Interviewer: How does a small protein grip a surface that is crowded with positive charge in one region and oily in another? The target is a GapR family DNA-binding domain-containing protein from the Rhizobium/Agrobacterium group, and the binder is a 92-residue minibinder.

Target sequence: MTDMLAHFVSRLVPLWKERANVLDHIKDARREKRTSSVDRLTVERKMIDADIEKVLQEAKAHGLDPRAVEIIGRETMETRKQREERQEFEIVLQHYRESLAKAGSY

Starting binder: SSSEEMIELMEELMELMEEMSDEEIEALEALVDALERGEIDLEDLIEKMEERGIAPELAEKLREKYDNDDDDNFVSYAFQFAFYEFLIERRQ

Computed backbone of the complex, before any changes:
């Protein structure tokens, strides 16, 4: 099980990195108002998304939960700073969710 | 100062959220739930808002901040906090 998870994560990491790079180029193209470039790059991003989905479906066929694979895999790519920011965010978010539940009860 | 930047962005976003209809709020809530769970990222959320016509002025502001901010997580967190704060105020 652990070896299988590591296998799929190792296939997803380069795809996630490529996706992030394409998104950076899309942002540059949008800021510079290069509309045809945005369109081409968006097609490229969506093709990467399809590749990611295929890997996740293969993981599912091997008995893994694709949502868990994606969450755990992305966490392995975090810097220490990013992990600390996510953990702080989750604490604050939990407080908001508790407040909403109380407000909804009344 | 980064706390001040977060609060300022939250206030700008919340002002635009007040213009949403109940139907737009419900639609946006589903997207924010998916964003929080990591099923989509902020780019996906903005794109769906634009395609579906959900809160166009809010989507435009989010697109502007997302494209011009080097810290993608900062805008995403500010947006999520703003939305939950907005929902809390609305339910009171």
């Amino acid at each position: 099980m652990t070896d299988m998870l590591a296998h799929f994560v190792s296939r997803l990491v380069p795809l996630w990195k490529e996706r992030a790079n394409v998104l950076d180029h899309i942002k540059d193209a949008r800021r510079e108002k290069r509309t045809s470039s945005v369109d081409r790059l968006t097609v490229e991003r969506k093709m990467i998304d399809a590749d990611i989905e295929k890997v996740l479906q293969e993981a599912k066929a091997h008995g893994l939960d694709p949502r868990a694979v994606e969450i755990i895999g992305r966490e392995t790519m975090e810097t220490r700073k990013q992990r600390e920011e996510r953990q702080e965010f989750e604490i604050v978010l939990q407080h908001y969710r508790e407040s909403l539940a109380k407000a909804g009860s009344y | 100062s980064s706390s001040e930047e977060m609060i300022e962005l939250m206030e700008e976003l919340m002002e635009l959220m007040e213009e949403m209809s109940d139907e737009e709020i419900e639609a946006l809530e589903a997207l924010v739930d998916a964003l929080e769970r990591g099923e989509i990222d902020l780019e996906d959320l903005i794109e769906k808002m634009e395609e579906r016509g959900i809160a166009p002025e809010l989507a435009e502001k989010l697109r502007e901040k997302y494209d011009n901010d080097d810290d993608d997580n900062f805008v995403s967190y500010a947006f999520q906090f703003a939305f939950y704060e907005f929902l809390i105020e609305r339910r009171q």

Designer: The starting design offers acidic side chains to the target's Arg19, Lys27, Arg30 and Arg45, and lays its fifth helix along the target's Phe89, Val92, Leu93, Tyr96 and Leu100. All structures and binding effects here are computed predictions, not measurements. Each round mutates the binder and is compared with the parent, the best design so far.

Interviewer: What comes of Gln80 to Phe with Ile88 to Met?

Designer: The pair gives a poorer predicted binder. Phe80 meets the target's Phe89, as glutamine does. Met88 adds the target's Tyr96 to its contacts with Ser99 and Leu100, but binder Arg91 loses the target's Ala103. Extra oily surface brings no evident reward.

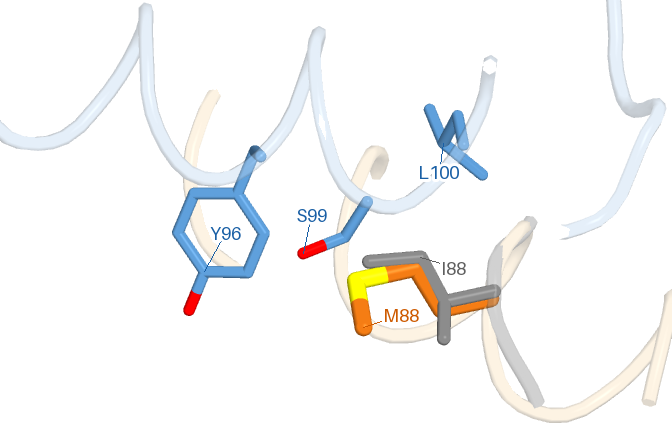
Ile88 to Met beside target Tyr96, Ser99 and Leu100, with the old side chain gray, the new one orange and target residues blue. Here and below, any dashes link polar atoms that lie close in one sampled model; the discussion ignores those that don't recur across predictions.

Interviewer: And Arg37 to Trp with Asp67 to Glu?

Designer: Together they are expected to hurt. Trp37 replaces a like-charge encounter with the target's Arg67 by packing against it. Binder Glu67 keeps the salt bridge to target Arg30 and the backbone hydrogen bond to target Arg31. These contacts leave the decline unexplained.

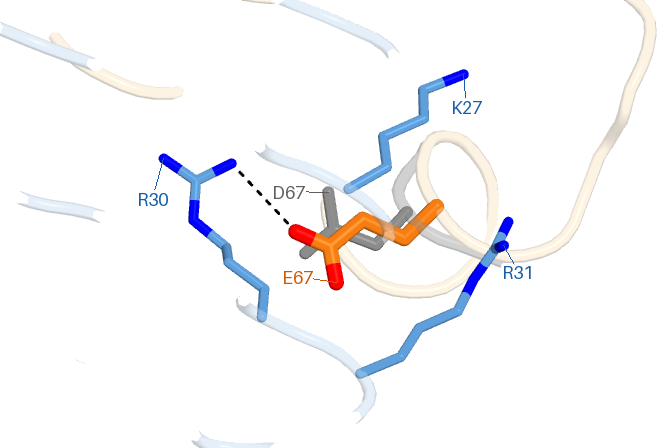
Asp67 to Glu near target Lys27, Arg30 and Arg31.

Interviewer: What about Glu39 to Ile and Leu87 to Tyr?

Designer: That variant is predicted to bind more weakly. Ile39 touches the target's Arg67 but cannot form glutamate's salt bridge. Tyr87 stays against target Leu100, while binder Glu85 loses target Tyr96. Either loss could contribute.

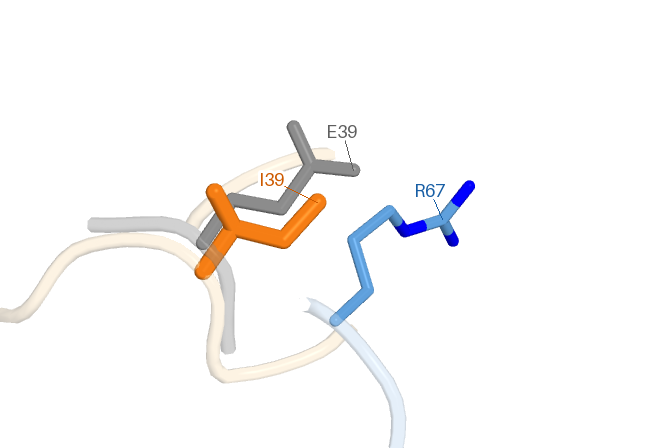
Glu39 to Ile beside target Arg67.

Interviewer: Suppose Tyr77 goes to Phe and Glu85 to Gln?

Designer: Predicted binding weakens. Phe77, lacking the hydroxyl, keeps the target's Phe89 and also reaches the target's Glu85. The now neutral binder Gln85 still rests on target Tyr96. With the old contacts intact, the cause is unclear.

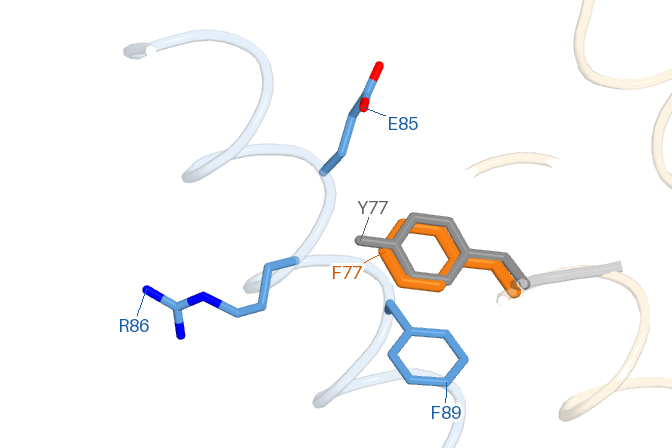
Tyr77 to Phe near target Glu85, Arg86 and Phe89.

Interviewer: How about Glu39 to Asp with Asp67 to Glu?

Designer: This is a far poorer predicted binder, with no reliable placement on the target. In the parent, these acids pair with the target's Arg67 and Arg30. Both charges survive, but their reach changes. Binder Glu67 keeps its bridge when paired with Trp37, so the shorter Asp39, or the combination, may be responsible.

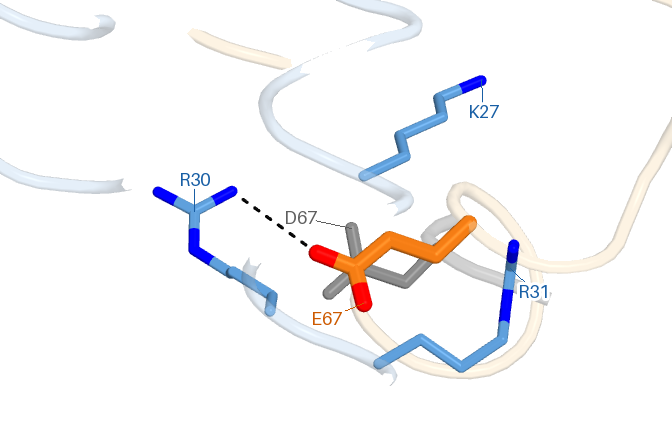
Asp67 to Glu with target Lys27, Arg30 and Arg31.

Interviewer: Where do Asp41 to Tyr and Arg63 to Ser lead?

Designer: To weaker predicted binding. Tyr41 gives up a salt bridge with target Arg19 and hydrogen-bonds to target Arg74. Ser63 removes a like charge near target Arg30, but the packing there goes too. Other pairings shuffle: binder Glu43 switches from target Arg30 to Arg19, Asp70 gains target Arg31, and Asp44 loses target Arg45. The new arrangement apparently does not repay the old.

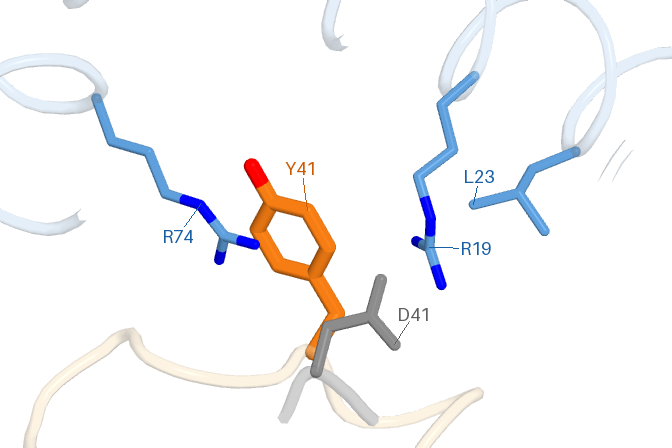
Asp41 to Tyr among target Arg19, Leu23 and Arg74.

Interviewer: What happens with Tyr77 to Arg and Ile88 to Glu?

Designer: They are expected to hurt badly, and the modelled complex becomes uncertain. The original residues touch the target's Phe89 at one end of the oily strip, and Ser99 and Leu100 at the other. A carboxylate against leucine is plausibly costly, though this round cannot separate the mutations.

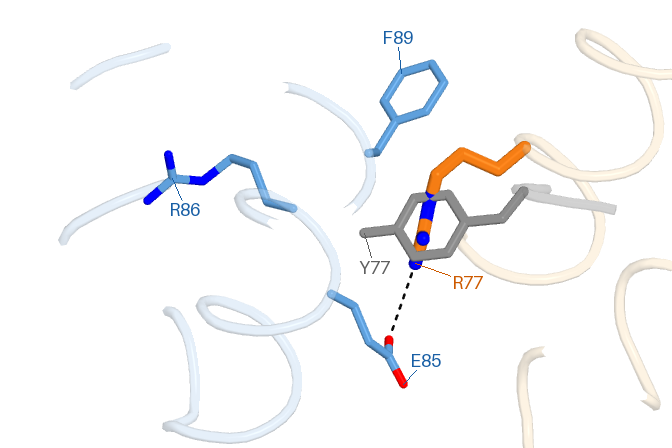
Tyr77 to Arg near target Glu85, Arg86 and Phe89.

Interviewer: And Glu43 to Arg with Tyr66 to His?

Designer: Predicted binding is much weaker, with no dependable binding geometry. Glu43 lies against target Leu23 and pairs with Arg30, so reversing its charge probably invites repulsion. Histidine may also fill less of the space where Tyr66 meets target Lys27.

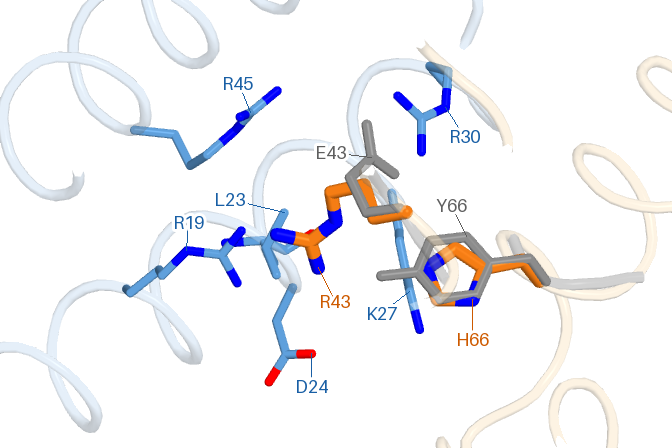
Glu43 to Arg and Tyr66 to His, laid onto the parent's pose, near target Leu23, Lys27, Arg30 and Arg45.

Interviewer: What of Gln80 to Trp and Phe81 to Arg?

Designer: The result is a much poorer predicted binder whose position is unresolved. Both original residues touch the target's Phe89, and Phe81 also covers its Val92 and Tyr96. Arginine would bring charge into that hydrophobic patch, and tryptophan might crowd it.

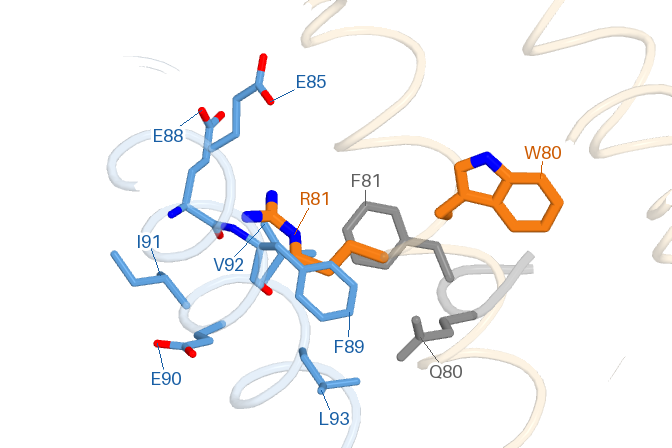
Gln80 to Trp and Phe81 to Arg, laid onto the parent's pose, near target Phe89, Val92 and Leu93.

Interviewer: How do Glu43 to Met and Arg63 to Trp fare?

Designer: They are expected to hurt severely, leaving no trustworthy docking arrangement. Both parent residues meet the target's Arg30, one through a salt bridge and one through packing despite its like charge. A bulky indole may fit poorly there, but neither mutation is isolated.

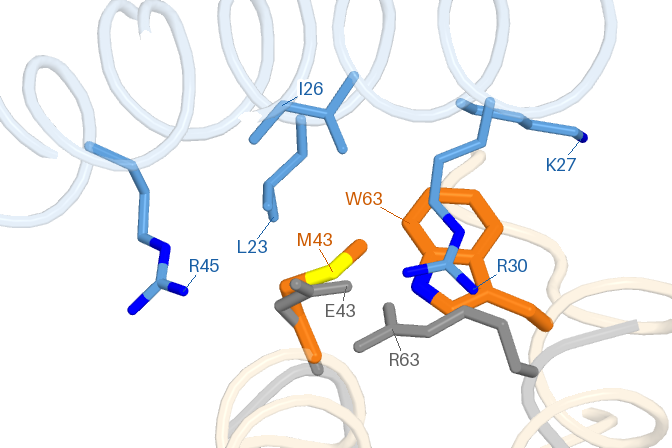
Glu43 to Met and Arg63 to Trp around target Leu23, Ile26 and Arg30.

Interviewer: What if Glu43 becomes Asp and Asp72 becomes Glu?

Designer: The design is predicted to bind more weakly. Asp43 still touches target Leu23 but no longer pairs with Arg30. Glu72 leaves the target's Lys27, and with it the repelling Asp24. Keeping a charge does not guarantee keeping its partner.

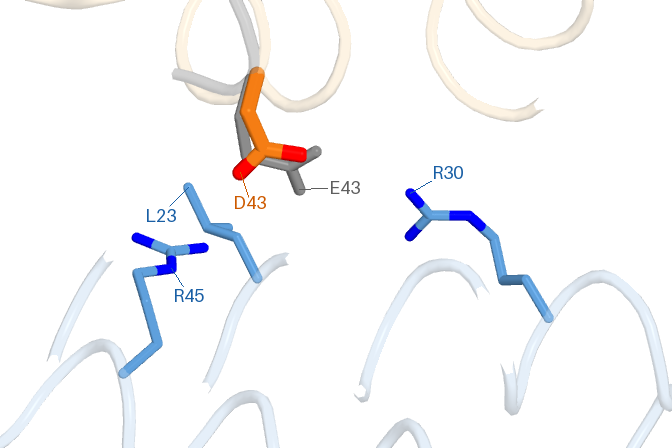
Glu43 to Asp near target Leu23, Arg30 and Arg45.

Interviewer: And Asp44 to Pro with Leu87 to Tyr?

Designer: That makes a far poorer predicted binder, without a settled pose. Proline removes the acid that pairs with target Arg19 and Arg45, and may distort the binder's third helix. Tyr87 still meets target Leu100 when paired with Ile39, which makes proline the likelier cause.

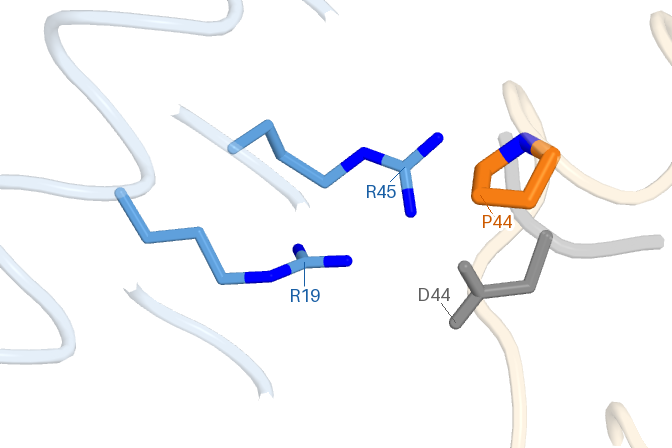
Asp44 to Pro beside target Arg19 and Arg45.

Interviewer: What do Glu36 to Tyr and Leu87 to Ala do?

Designer: They weaken predicted binding. Tyr36 lies against the target's Leu93 and Arg97 but forfeits the salt bridge to the latter. Ala87 still touches target Leu100, with less surface to offer. Binder Gln80 gains target Leu93, while Asp44 loses its bridge to target Arg45.

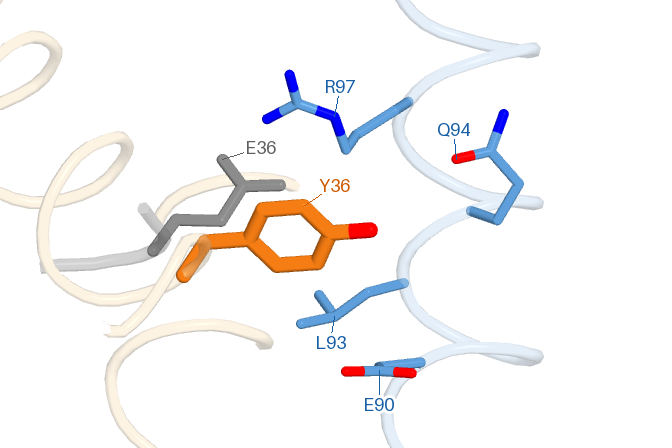
Glu36 to Tyr near target Leu93 and Arg97.

Interviewer: What about Glu43 to Tyr with Phe81 to Leu?

Designer: This is a better predicted binder, and it becomes the parent. Tyr43 trades the bridge to target Arg30 for packing against Arg45, while keeping Leu23. Leu81 retains the target's Phe89, Val92 and Tyr96 and adds Leu93. Binder Asp69 gains a backbone hydrogen bond to target Lys27, and Tyr84 reaches target Arg97, although Asp44 no longer pairs with target Arg45. A closer fit may outweigh the lost charge pairs, but the credit belongs to both mutations together.

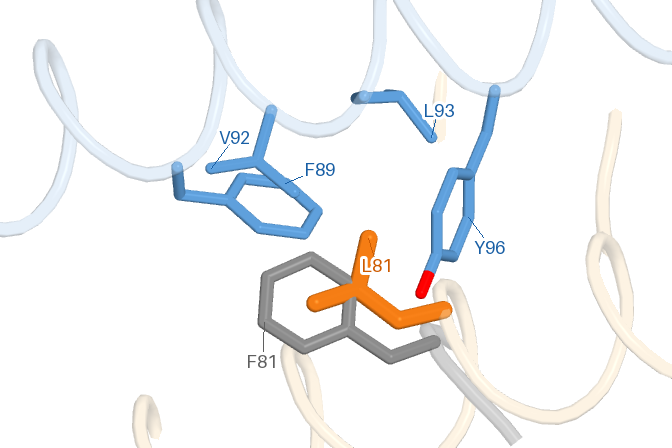
Phe81 to Leu among target Phe89, Val92, Leu93 and Tyr96.

Interviewer: From that parent, what do Gly38 to Thr and Glu39 to Ser give?

Designer: Predicted binding is essentially unchanged, so the parent stays. Thr38 grazes the target's Glu70 and Ile71, where glycine skims only Glu70. Ser39 lets go of target Arg67, but binder Arg37 now leans against it, and Tyr43 gains target Ile26. That salt bridge seems dispensable in this setting.

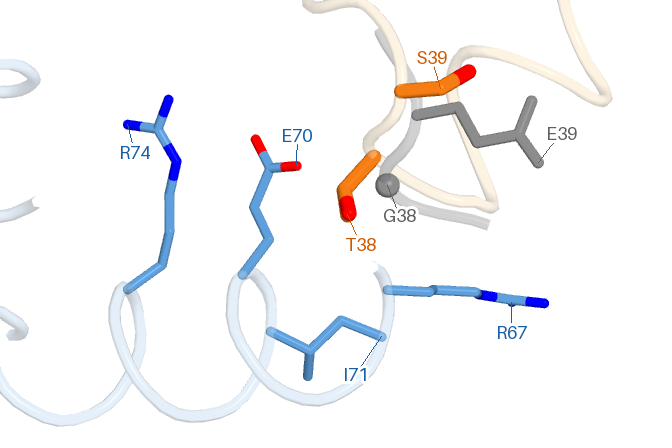
Gly38 to Thr and Glu39 to Ser near target Arg67, Glu70 and Ile71.

Interviewer: And Met10 to Ile with Ile88 to Trp?

Designer: The pair is predicted to bind far more weakly. Ile10 loses a faint contact with target Tyr96. Trp88 hydrogen-bonds to the backbone of target Leu100 but abandons Tyr96 and Ser99. Binder Leu81 loses target Val92, and Tyr84 loses target Arg97 and Leu100, suggesting that the large ring displaces the helix.

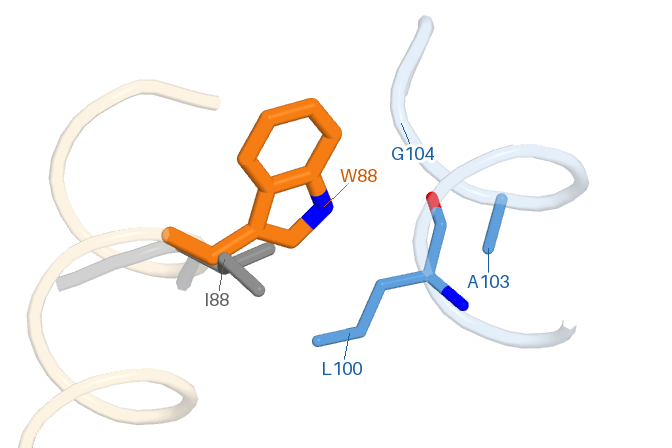
Ile88 to Trp, with the old binder laid onto the new pose, near target Leu100, Ala103 and Gly104.

Interviewer: How about Asn68 to Trp and Asp69 to Glu?

Designer: They are expected to help, and both carry forward. Trp68 rests against the target's Arg31, which asparagine only brushes. Aromatic rings generally suit arginine's long, flat side chain. Glu69 keeps the backbone hydrogen bond to target Lys27, and binder Tyr43 gains target Ile26.

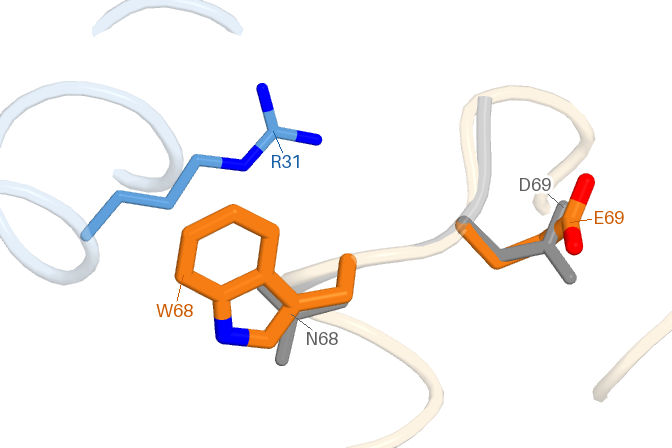
Asn68 to Trp and Asp69 to Glu near target Arg31.

Interviewer: What follows from Asp67 to Thr with Tyr77 to Arg?

Designer: Tighter predicted binding, making this the new parent. Thr67 keeps aspartate's contact with target Arg30 and backbone bond to Arg31, and adds packing against Arg31. Arg77 meets the target's Glu85 and Phe89, as tyrosine does. Like-charge encounters between binder Arg37 and target Arg67, and binder Asp71 and target Glu85, disappear, though Leu81 loses target Leu93. Since Arg77 is tolerated here, Glu88 looks the likelier culprit in their earlier pairing, albeit on a different parent.

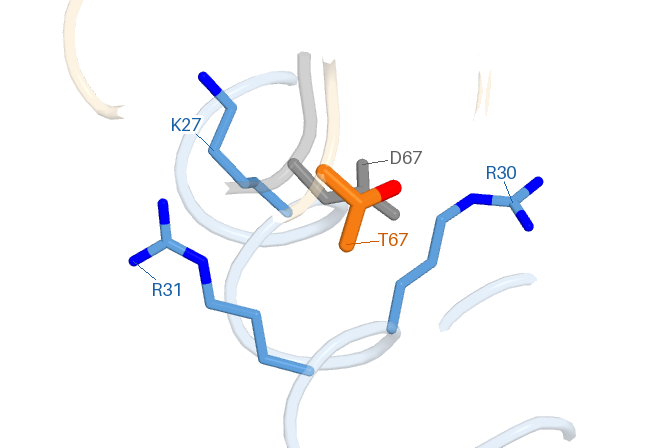
Asp67 to Thr beside target Lys27, Arg30 and Arg31.

Interviewer: And Trp68 to Gln with Gln80 to Tyr?

Designer: That is a poorer predicted binder. Gln68 swaps the ring's packing against target Arg31 for a backbone hydrogen bond. Tyr80 adds target Leu93 to Phe89, but binder Glu36 loses that leucine and Leu81 loses target Val92. Near target Arg67, both the Glu39 salt bridge and the Arg37 repulsion return. The decline fits a useful role for Trp68 without isolating it.

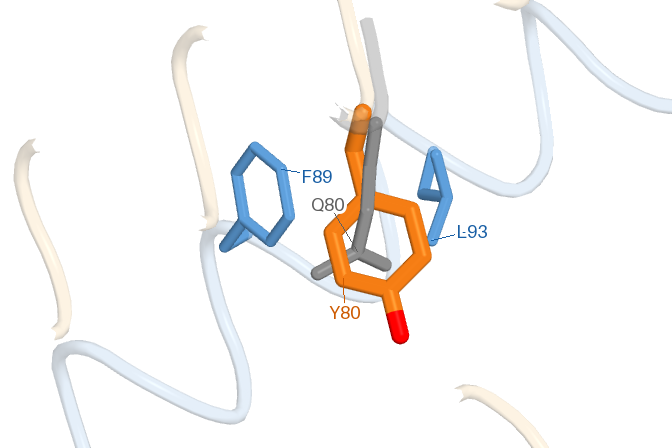
Gln80 to Tyr beside target Phe89 and Leu93.

Interviewer: Which design comes out best overall?

Designer: The one carrying Glu43 to Tyr, Phe81 to Leu, Asn68 to Trp, Asp69 to Glu, Asp67 to Thr and Tyr77 to Arg. It is a far better predicted binder than the start, with a confidently modelled interface.

Final binder: SSSEEMIELMEELMELMEEMSDEEIEALEALVDALERGEIDLYDLIEKMEERGIAPELAEKLREKYTWEDDDNFVSRAFQLAFYEFLIERRQ

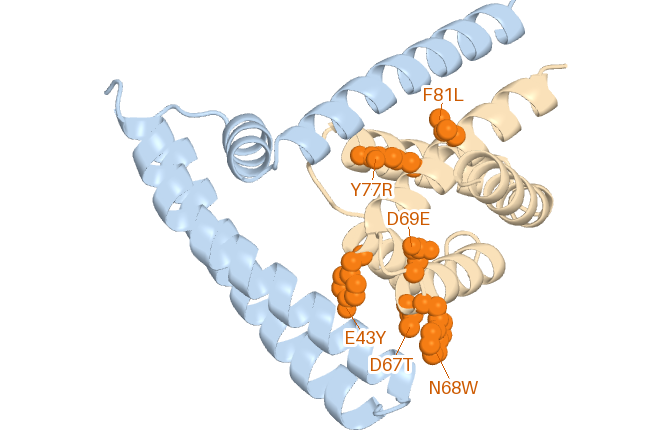
The final complex, with the target pale blue, the binder pale orange and side chains that differ from the start as orange spheres.

Interviewer: So what does this target want from a binder?

Designer: Along the target's oily strip from Phe89 to Leu100, the predictions favor binder Leu81, Tyr84, Leu87 and Ile88, with Arg77 and Arg91 at the ends. On the basic region, they favor close packing, with Tyr43 against target Leu23 and Ile26, Tyr66 against Lys27, and Thr67 and Trp68 against Arg31. Well-placed acids complete the interface: binder Asp41 and Asp44 for target Arg19, Glu47 for Arg45, Asp70 for Arg31, Asp72 for Lys27 and Glu36 for Arg97.

They disfavor designs with charge at binder positions 81 or 88, aromatic rings at 80 or 88, arginine at 43 or proline at 44, and they caution against treating aspartate and glutamate as interchangeable. Because the mutations come in pairs, each single-residue preference remains an inference.